# Design review: an antibody Fv against an Aeromonas needle subunit

The starting design is an antibody Fv of 230 residues, modelled against a mostly helical face of the EscF/YscF/HrpA family type III secretion system needle major subunit from Aeromonas.

Target sequence: MDNVKALLNTSVADAKSSLECLLMSNPQQALDDAQLAVDFINQYGQAINQKSRMAMLATIVSKARKRLVK

Starting design: VH: QVQLVQSGAEVKKPGASVKVSCKASGYTFTDFAMHWVRQAPGQGLEWMGRINPEDGDTKYAPRLQDRVTMTRDTSTSTVYMELSSLRSEDTAVYYCARLLLYKYGAYWGQGTTVTVSS VL: DVVMTQSPLSLPVTLGQPASISCKSSQSLVDVLDVNKLHWFQQRPGQSPRRLIYKASNRDSGVPDRFSGSGSGTDFTLKISRVEAEDVGVYYCMQNIQQPWTFGQGTRLEIK

Computed backbone of the complex, before any changes:
Amino acid sequence: MDNVKALLNTSVADAKSSLECLLMSNPQQALDDAQLAVDFINQYGQAINQKSRMAMLATIVSKARKRLVK
Amino acid sequence: QVQLVQSGAEVKKPGASVKVSCKASGYTFTDFAMHWVRQAPGQGLEWMGRINPEDGDTKYAPRLQDRVTMTRDTSTSTVYMELSSLRSEDTAVYYCARLLLYKYGAYWGQGTTVTVSS
Amino acid sequence: DVVMTQSPLSLPVTLGQPASISCKSSQSLVDVLDVNKLHWFQQRPGQSPRRLIYKASNRDSGVPDRFSGSGSGTDFTLKISRVEAEDVGVYYCMQNIQQPWTFGQGTRLEIK
């Protein structure tokens, strides 16, 4: 929970860095965390730097899905 | 065990205000938005708004925005919904609910009946 | 506001027979992750609502597998493969793609 809330409360660049690191070691967890972060954004109806953050999260989800298929 | 326990039934006159409480237990109170949903007798569900208990930020349904106020007390894990300038059409069961974090489940309070009559 | 339209509003069903409830939204409920932000709730007589299905097709824990959800975009369906007596109640779809969150009008399921 705390690591997912950090994805909303840090810069988009820092959140992206954290998730890309997680993609390399545990792509399923990166997928789950990115999806939960989007669920938090939808639950509140807004986020800091929302457009950039949503785009970053969508990219992470796409990358994670690709790694999990292989 | 997640529980949401609401305050008891209320009977009010038109023009009065009502304040309903919802005490949360069994989870980290500040991690989840708390939503309020009401249901008039024999009618469907209407979303009233939500509060983020971490910072107190609120969003309200536009139809109710001028009359509803949501607050929270993190020391007691309790949210409050206050509806002012009551009308007979505000007669309903009022629910607090923790909704929509897909793997964490959804939970509803038991409901609080508010009756507005002259 | 996103308008949610359910049909039928009243659904009498014979025990053991299938039931199907439609929910249509006035706009797409698909988010940037290709996830449908559409959920189904059951309200038994005298009880608080209960979530059955989240994100169009995922059953909540403890929900019998006779319940299934399908659809995407603007057209969604809740199916009960074999209706049991305990399934009596009102069923609501809800969207959370856009605030205010909105519910369908409800479908009352009854045993005939």

All structures and outcomes described here are computed predictions, and none has been verified by measurement. Binder residues are marked HC (heavy chain) or LC (light chain), and unmarked residues belong to the target. Numbering is sequential along each chain and follows no antibody scheme.

HC D31 and HC E54 form salt bridges with K5, while HC A33, HC R50 and HC N52 gather around Y44. In CDR-H3, HC L101 lies across L36, D39, F40 and Q43, and HC Y102 rests on D39. LC K37 and LC K55 both pair with the charge of D39. LC L33 sits among Q35, V38, A58 and V61, and LC W101 leans on Q43. This design is the first baseline, and a mutant replaces the baseline only by ranking above it.

## HC K59N

In the HC K59N mutant, predicted recognition of the target is intact. The CDR-H2 lysine has no stable contact in the starting design, and the shorter, neutral asparagine only grazes Y44. Little seems to depend on this charge, and the baseline keeps lysine.

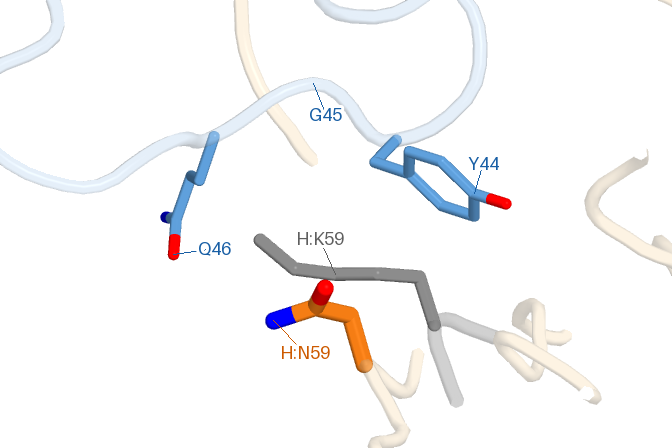
HC K59N near target Y44, G45 and Q46, with the old side chain in gray, the new one in orange and target residues in blue. These views use one predicted model apiece and draw its polar contacts as dashes; some don't hold up in repeat predictions, and the text doesn't count them.

## HC L99V

If we introduce HC L99V, we can expect steady binding. Neither leucine nor the smaller valine holds a lasting target contact from this CDR-H3 position, which probably explains the tolerance. The mutation is not carried forward.

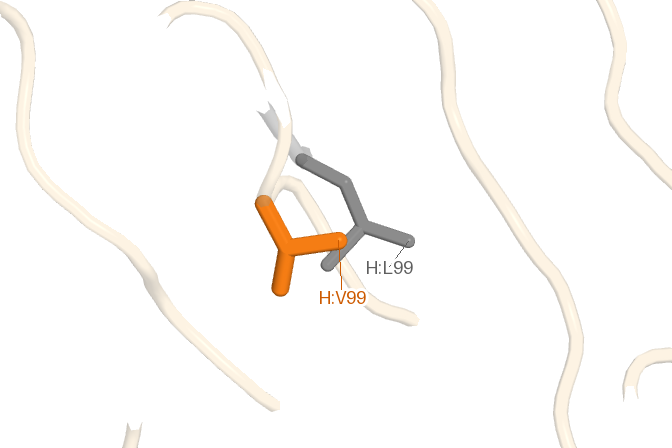
HC L99V, with no target residue near enough to be drawn.

## HC K103W

Note that HC K103W is expected to weaken the complex greatly. The lysine has no stable target contact, and the mutant cannot be placed on the target with confidence, so contacts do not explain the result. A bulky indole may disturb the shape of CDR-H3, but that is conjecture. Lysine stays.

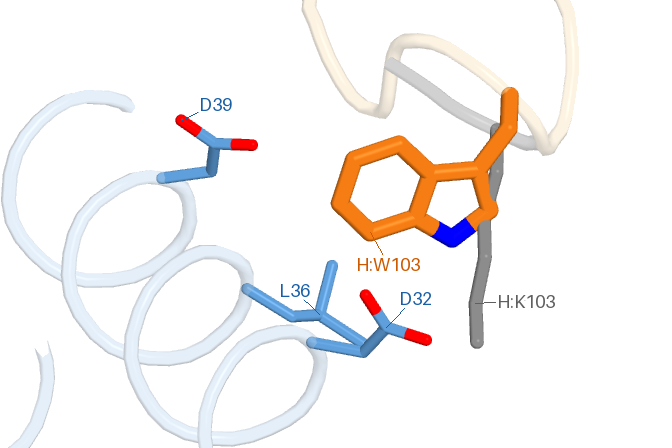
HC K103W laid onto the baseline pose, beside target D32, L36 and D39.

## LC K37R

The LC K37R mutant is predicted to be a better binder than the baseline. Both side chains form a salt bridge from CDR-L1 to D39. Arginine's broad guanidinium group may meet the carboxylate with better geometry, and a new hydrogen bond from LC Q99 to the Q43 backbone may also help. This mutant becomes the baseline.

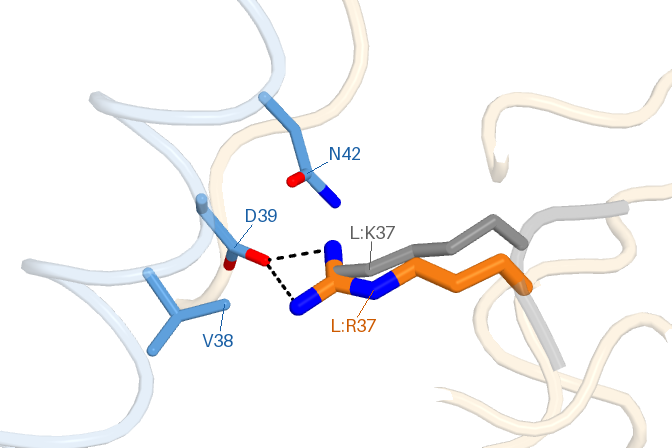
LC K37R beside target V38, D39 and N42.

## HC L100F

Should HC L100F be made, recognition is predicted to continue about unaltered. Leucine only brushes D39, whereas phenylalanine lies against L36, D39, F40 and Q43, and HC K59 gains a hydrogen bond to the G45 backbone. The contacts do not explain why this wider footprint brings no advantage. The baseline keeps leucine.

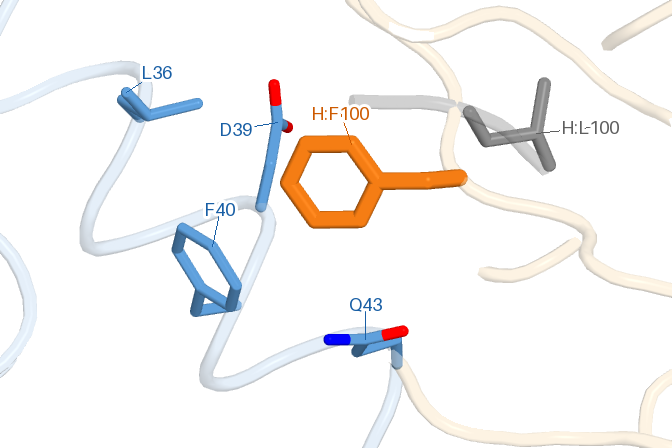
HC L100F with target L36, D39, F40 and Q43.

## HC L101E

In the HC L101E mutant, modelled recognition holds at about the same level. Leucine's contacts with D39 and F40 give way to a carboxylate close to the like charge of D39, and LC Q99 loses its bond to the Q43 backbone. The contacts would suggest a penalty, so they leave this tolerance unexplained. The mutation is not adopted.

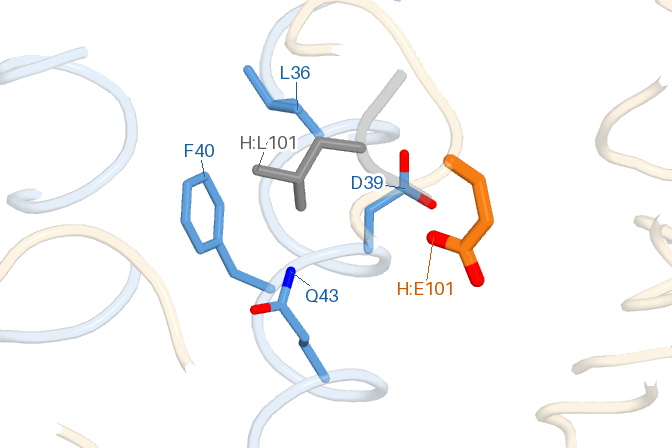
HC L101E near target L36, D39, F40 and Q43.

## LC R37W

If we introduce LC R37W, the prediction is looser binding. Tryptophan settles against V38 and N42 but cannot replace the salt bridge to D39. Its neighbours suffer too: LC V32 leaves M54, and LC L33 loses both its Q35 contact and its backbone hydrogen bond to R65. Lost charge and added bulk probably share the blame, and arginine stays.

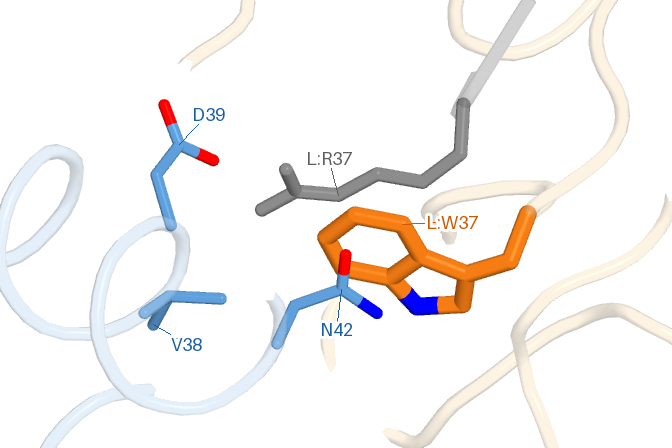
LC R37W beside target V38, D39 and N42.

## LC L33I

LC L33I is expected to strengthen the complex. Isoleucine meets the same residues as leucine, namely Q35, V38, A58 and V61, and keeps the backbone hydrogen bond to R65, while LC V32 loses touch with M54. These contacts do not account for the gain, though a side chain that branches nearer the backbone may fit this largely nonpolar patch more snugly. LC L33I joins LC K37R in the baseline.

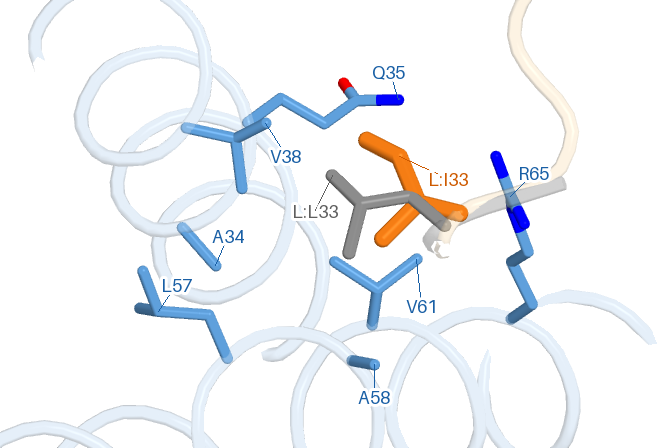
LC L33I among target residues including Q35, V38, A58, V61 and R65.

## HC L99F

The HC L99F mutant is predicted to bind about as well as the baseline. Leucine now skims Q43, and phenylalanine finds no lasting partner on the target. Like the smaller valine, the larger ring seems to have little bearing on the interface, and it is not kept.

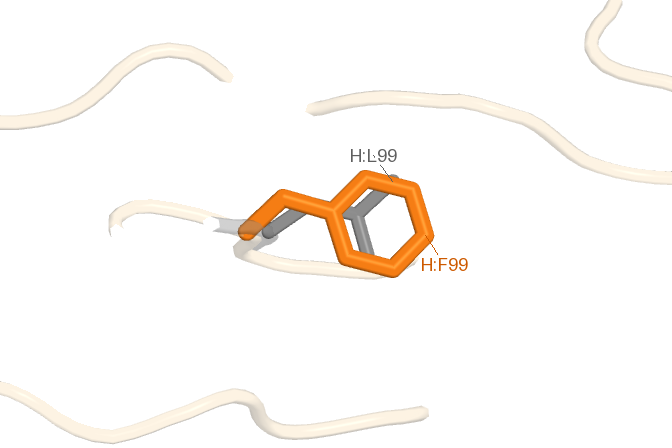
HC L99F, with no target residue within drawing distance.

## HC L99P

Should HC L99P be made, recognition is expected to stay much the same. Proline rests on Q43 more fully than leucine does, and HC H35 gains a hydrogen bond to the Q43 backbone. Meanwhile HC Y102 trades its contact with D39 for contact and a hydrogen bond with D32. These shifts may offset one another, and the baseline is unchanged.

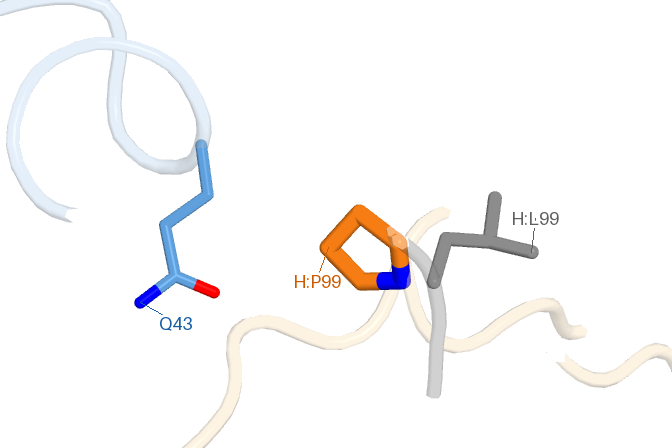
HC L99P beside target Q43.

## HC R50Y

In the HC R50Y mutant, predicted recognition is poorer. Tyrosine reproduces arginine's direct role, lying against Y44 and hydrogen bonding to its backbone. The losses appear elsewhere, in the hydrogen bonds from HC D57 to Q46 and from the HC T30 backbone to K5. Arginine may help organize its surroundings, including the acidic HC D57, in a way that a neutral ring cannot. Arginine is retained.

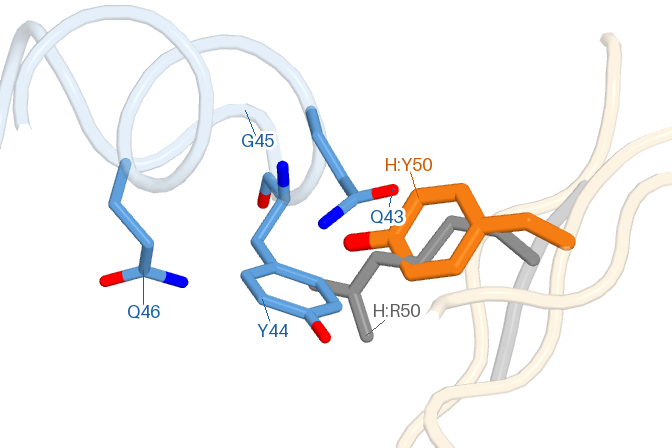
HC R50Y with target Q43, Y44, G45 and Q46.

## HC D31E

If we introduce HC D31E, computed binding holds steady. Glutamate keeps the M1 contact and the backbone hydrogen bond to K5, but gives up aspartate's salt bridge with K5 and approaches the acidic D2. HC T30 also loses its backbone bond to K5. These interactions may be worth little because water competes for them. The baseline keeps aspartate.

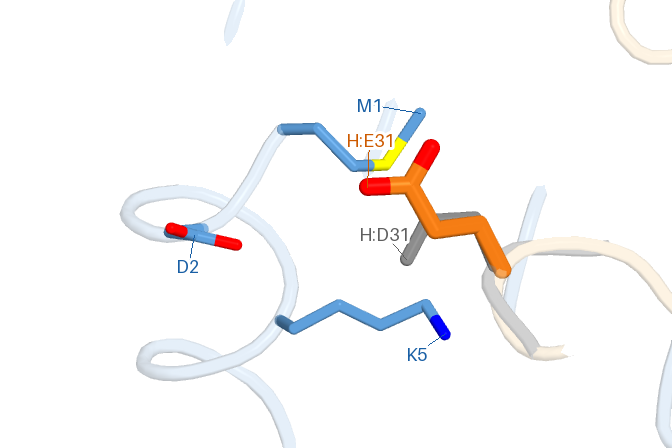
HC D31E near target M1, D2 and K5.

## HC Y102N

Note that HC Y102N is expected to strengthen the complex. Tyrosine simply leans on D39, whereas asparagine hydrogen bonds to it, and a small amide donor is plausibly the better partner for a carboxylate.

The heavy chain also resettles. HC F32 reaches F40, the HC D31 backbone bonds to Y44, and HC H35 bonds to the Q43 backbone. In exchange, HC L101 lets go of D39 and F40, and HC T30 of K5. The benefit may come partly from this wider adjustment. The mutation is carried into the baseline.

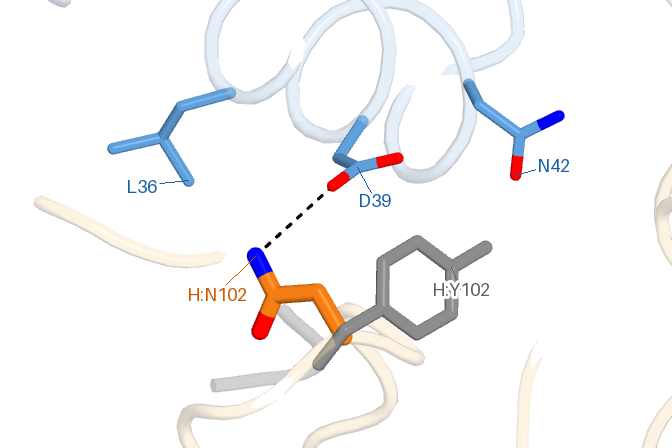
HC Y102N beside target L36, D39 and N42.

## LC W101Y

The LC W101Y mutant is predicted to be a worse binder than the baseline. Tryptophan in CDR-L3 lies against Q43, while tyrosine instead hydrogen bonds to the N42 backbone. LC Q99 gains a bond to the Q43 backbone, but HC H35 loses its hold on Q43 and HC D57 its bond to Q46. The broad indole probably supports a fit around Q43 that the new polar contacts cannot replace. Tryptophan stays.

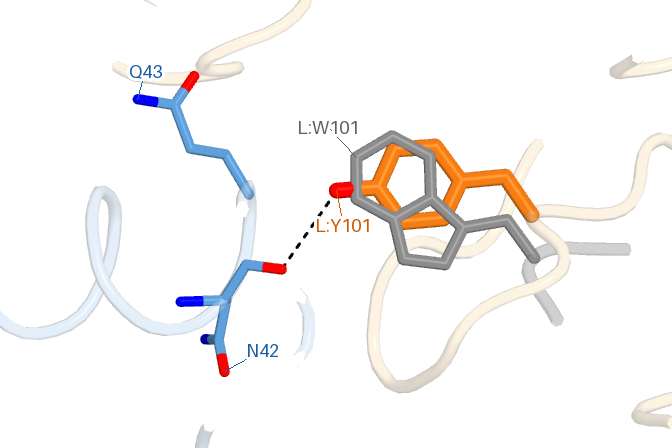
LC W101Y with target N42 and Q43.

## HC L100Y

Should HC L100Y be made, recognition is predicted to deteriorate. In this baseline, leucine already lies against D39, F40 and Q43. Tyrosine keeps those contacts, reaches M1 and hydrogen bonds to the L36 backbone. Despite further gains nearby, the contacts that HC D31, HC F32 and HC H35 acquired with HC Y102N disappear.

Phenylalanine is tolerated here in an earlier baseline, so ring size alone is a doubtful explanation. The hydroxyl, the changed surroundings or both may be responsible. Leucine is retained.

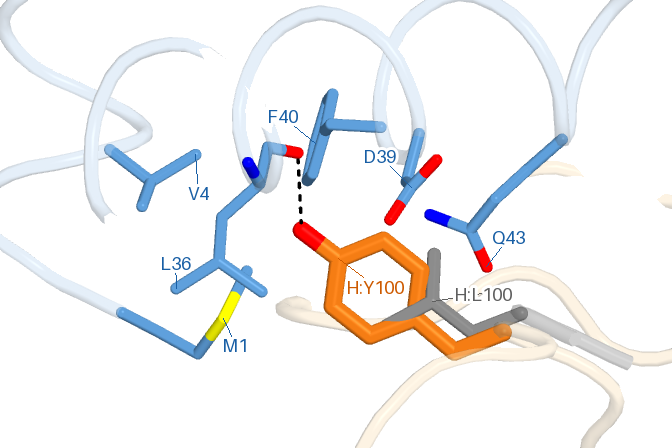
HC L100Y among target M1, V4, L36, D39, F40 and Q43.

## LC N96D

In the LC N96D mutant, predicted recognition is essentially intact. Asparagine rests on N42 and hydrogen bonds to it, including through the backbone, whereas aspartate makes only glancing contact. Compensation may come from elsewhere: LC Q99 bonds to the N42 backbone, LC V32 returns to M54, and HC N102 closes against D39. The mutation is not adopted.

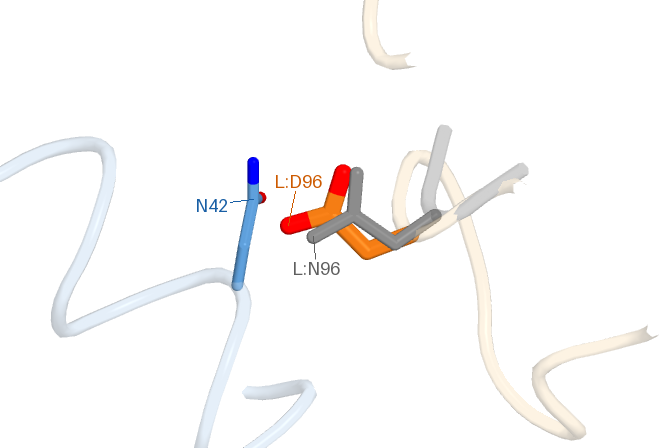
LC N96D beside target N42.

## LC K37R/LC L33I/HC Y102N

The best design overall carries LC K37R/LC L33I/HC Y102N. It is predicted to bind far better than the starting design, and its interface is modelled with confidence.

Final sequence: VH: QVQLVQSGAEVKKPGASVKVSCKASGYTFTDFAMHWVRQAPGQGLEWMGRINPEDGDTKYAPRLQDRVTMTRDTSTSTVYMELSSLRSEDTAVYYCARLLLNKYGAYWGQGTTVTVSS VL: DVVMTQSPLSLPVTLGQPASISCKSSQSLVDVIDVNRLHWFQQRPGQSPRRLIYKASNRDSGVPDRFSGSGSGTDFTLKISRVEAEDVGVYYCMQNIQQPWTFGQGTRLEIK

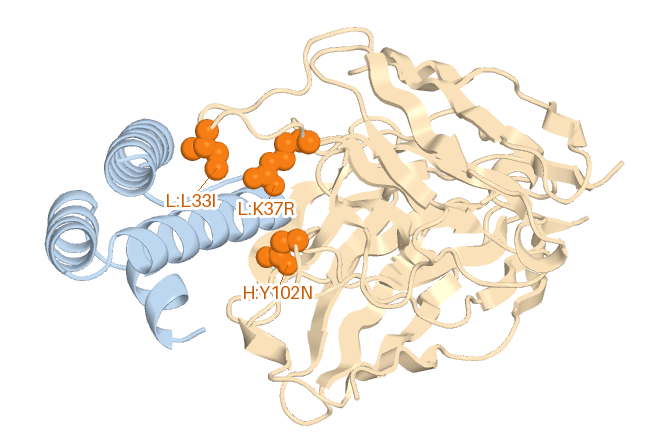
The whole final complex, with the target in pale blue, the binder in pale orange and the side chains that differ from the start as orange spheres.

## What this target wants from a binder

The predictions favor surrounding D39 with positive charge and hydrogen bond donors. LC R37 and LC K55 supply the salt bridges, and HC N102 adds a compact amide. On the patch formed by V38, A58 and V61, they favor isoleucine over leucine at LC position 33.

Around Q43 and Y44, they favor the large indole of LC W101 and the arginine at HC position 50, with HC A33 and HC H35 alongside. HC L100 provides an aliphatic surface against D39, F40 and Q43. The hydrogen bond from HC D57 to Q46 seems worth preserving, since it vanishes with both HC R50Y and LC W101Y, although no mutant isolates its contribution.

HC positions 31, 59, 99 and 101 and LC position 96 accept the substitutions tried, without clear gain. The predictions disfavor tryptophan at LC position 37, tyrosine at HC positions 50 and 100 or LC position 101, and above all tryptophan at HC position 103. No newly introduced aromatic ring improves predicted binding, even where it touches more of the target. The favored changes refine the shape or polarity of side chains that already meet the target.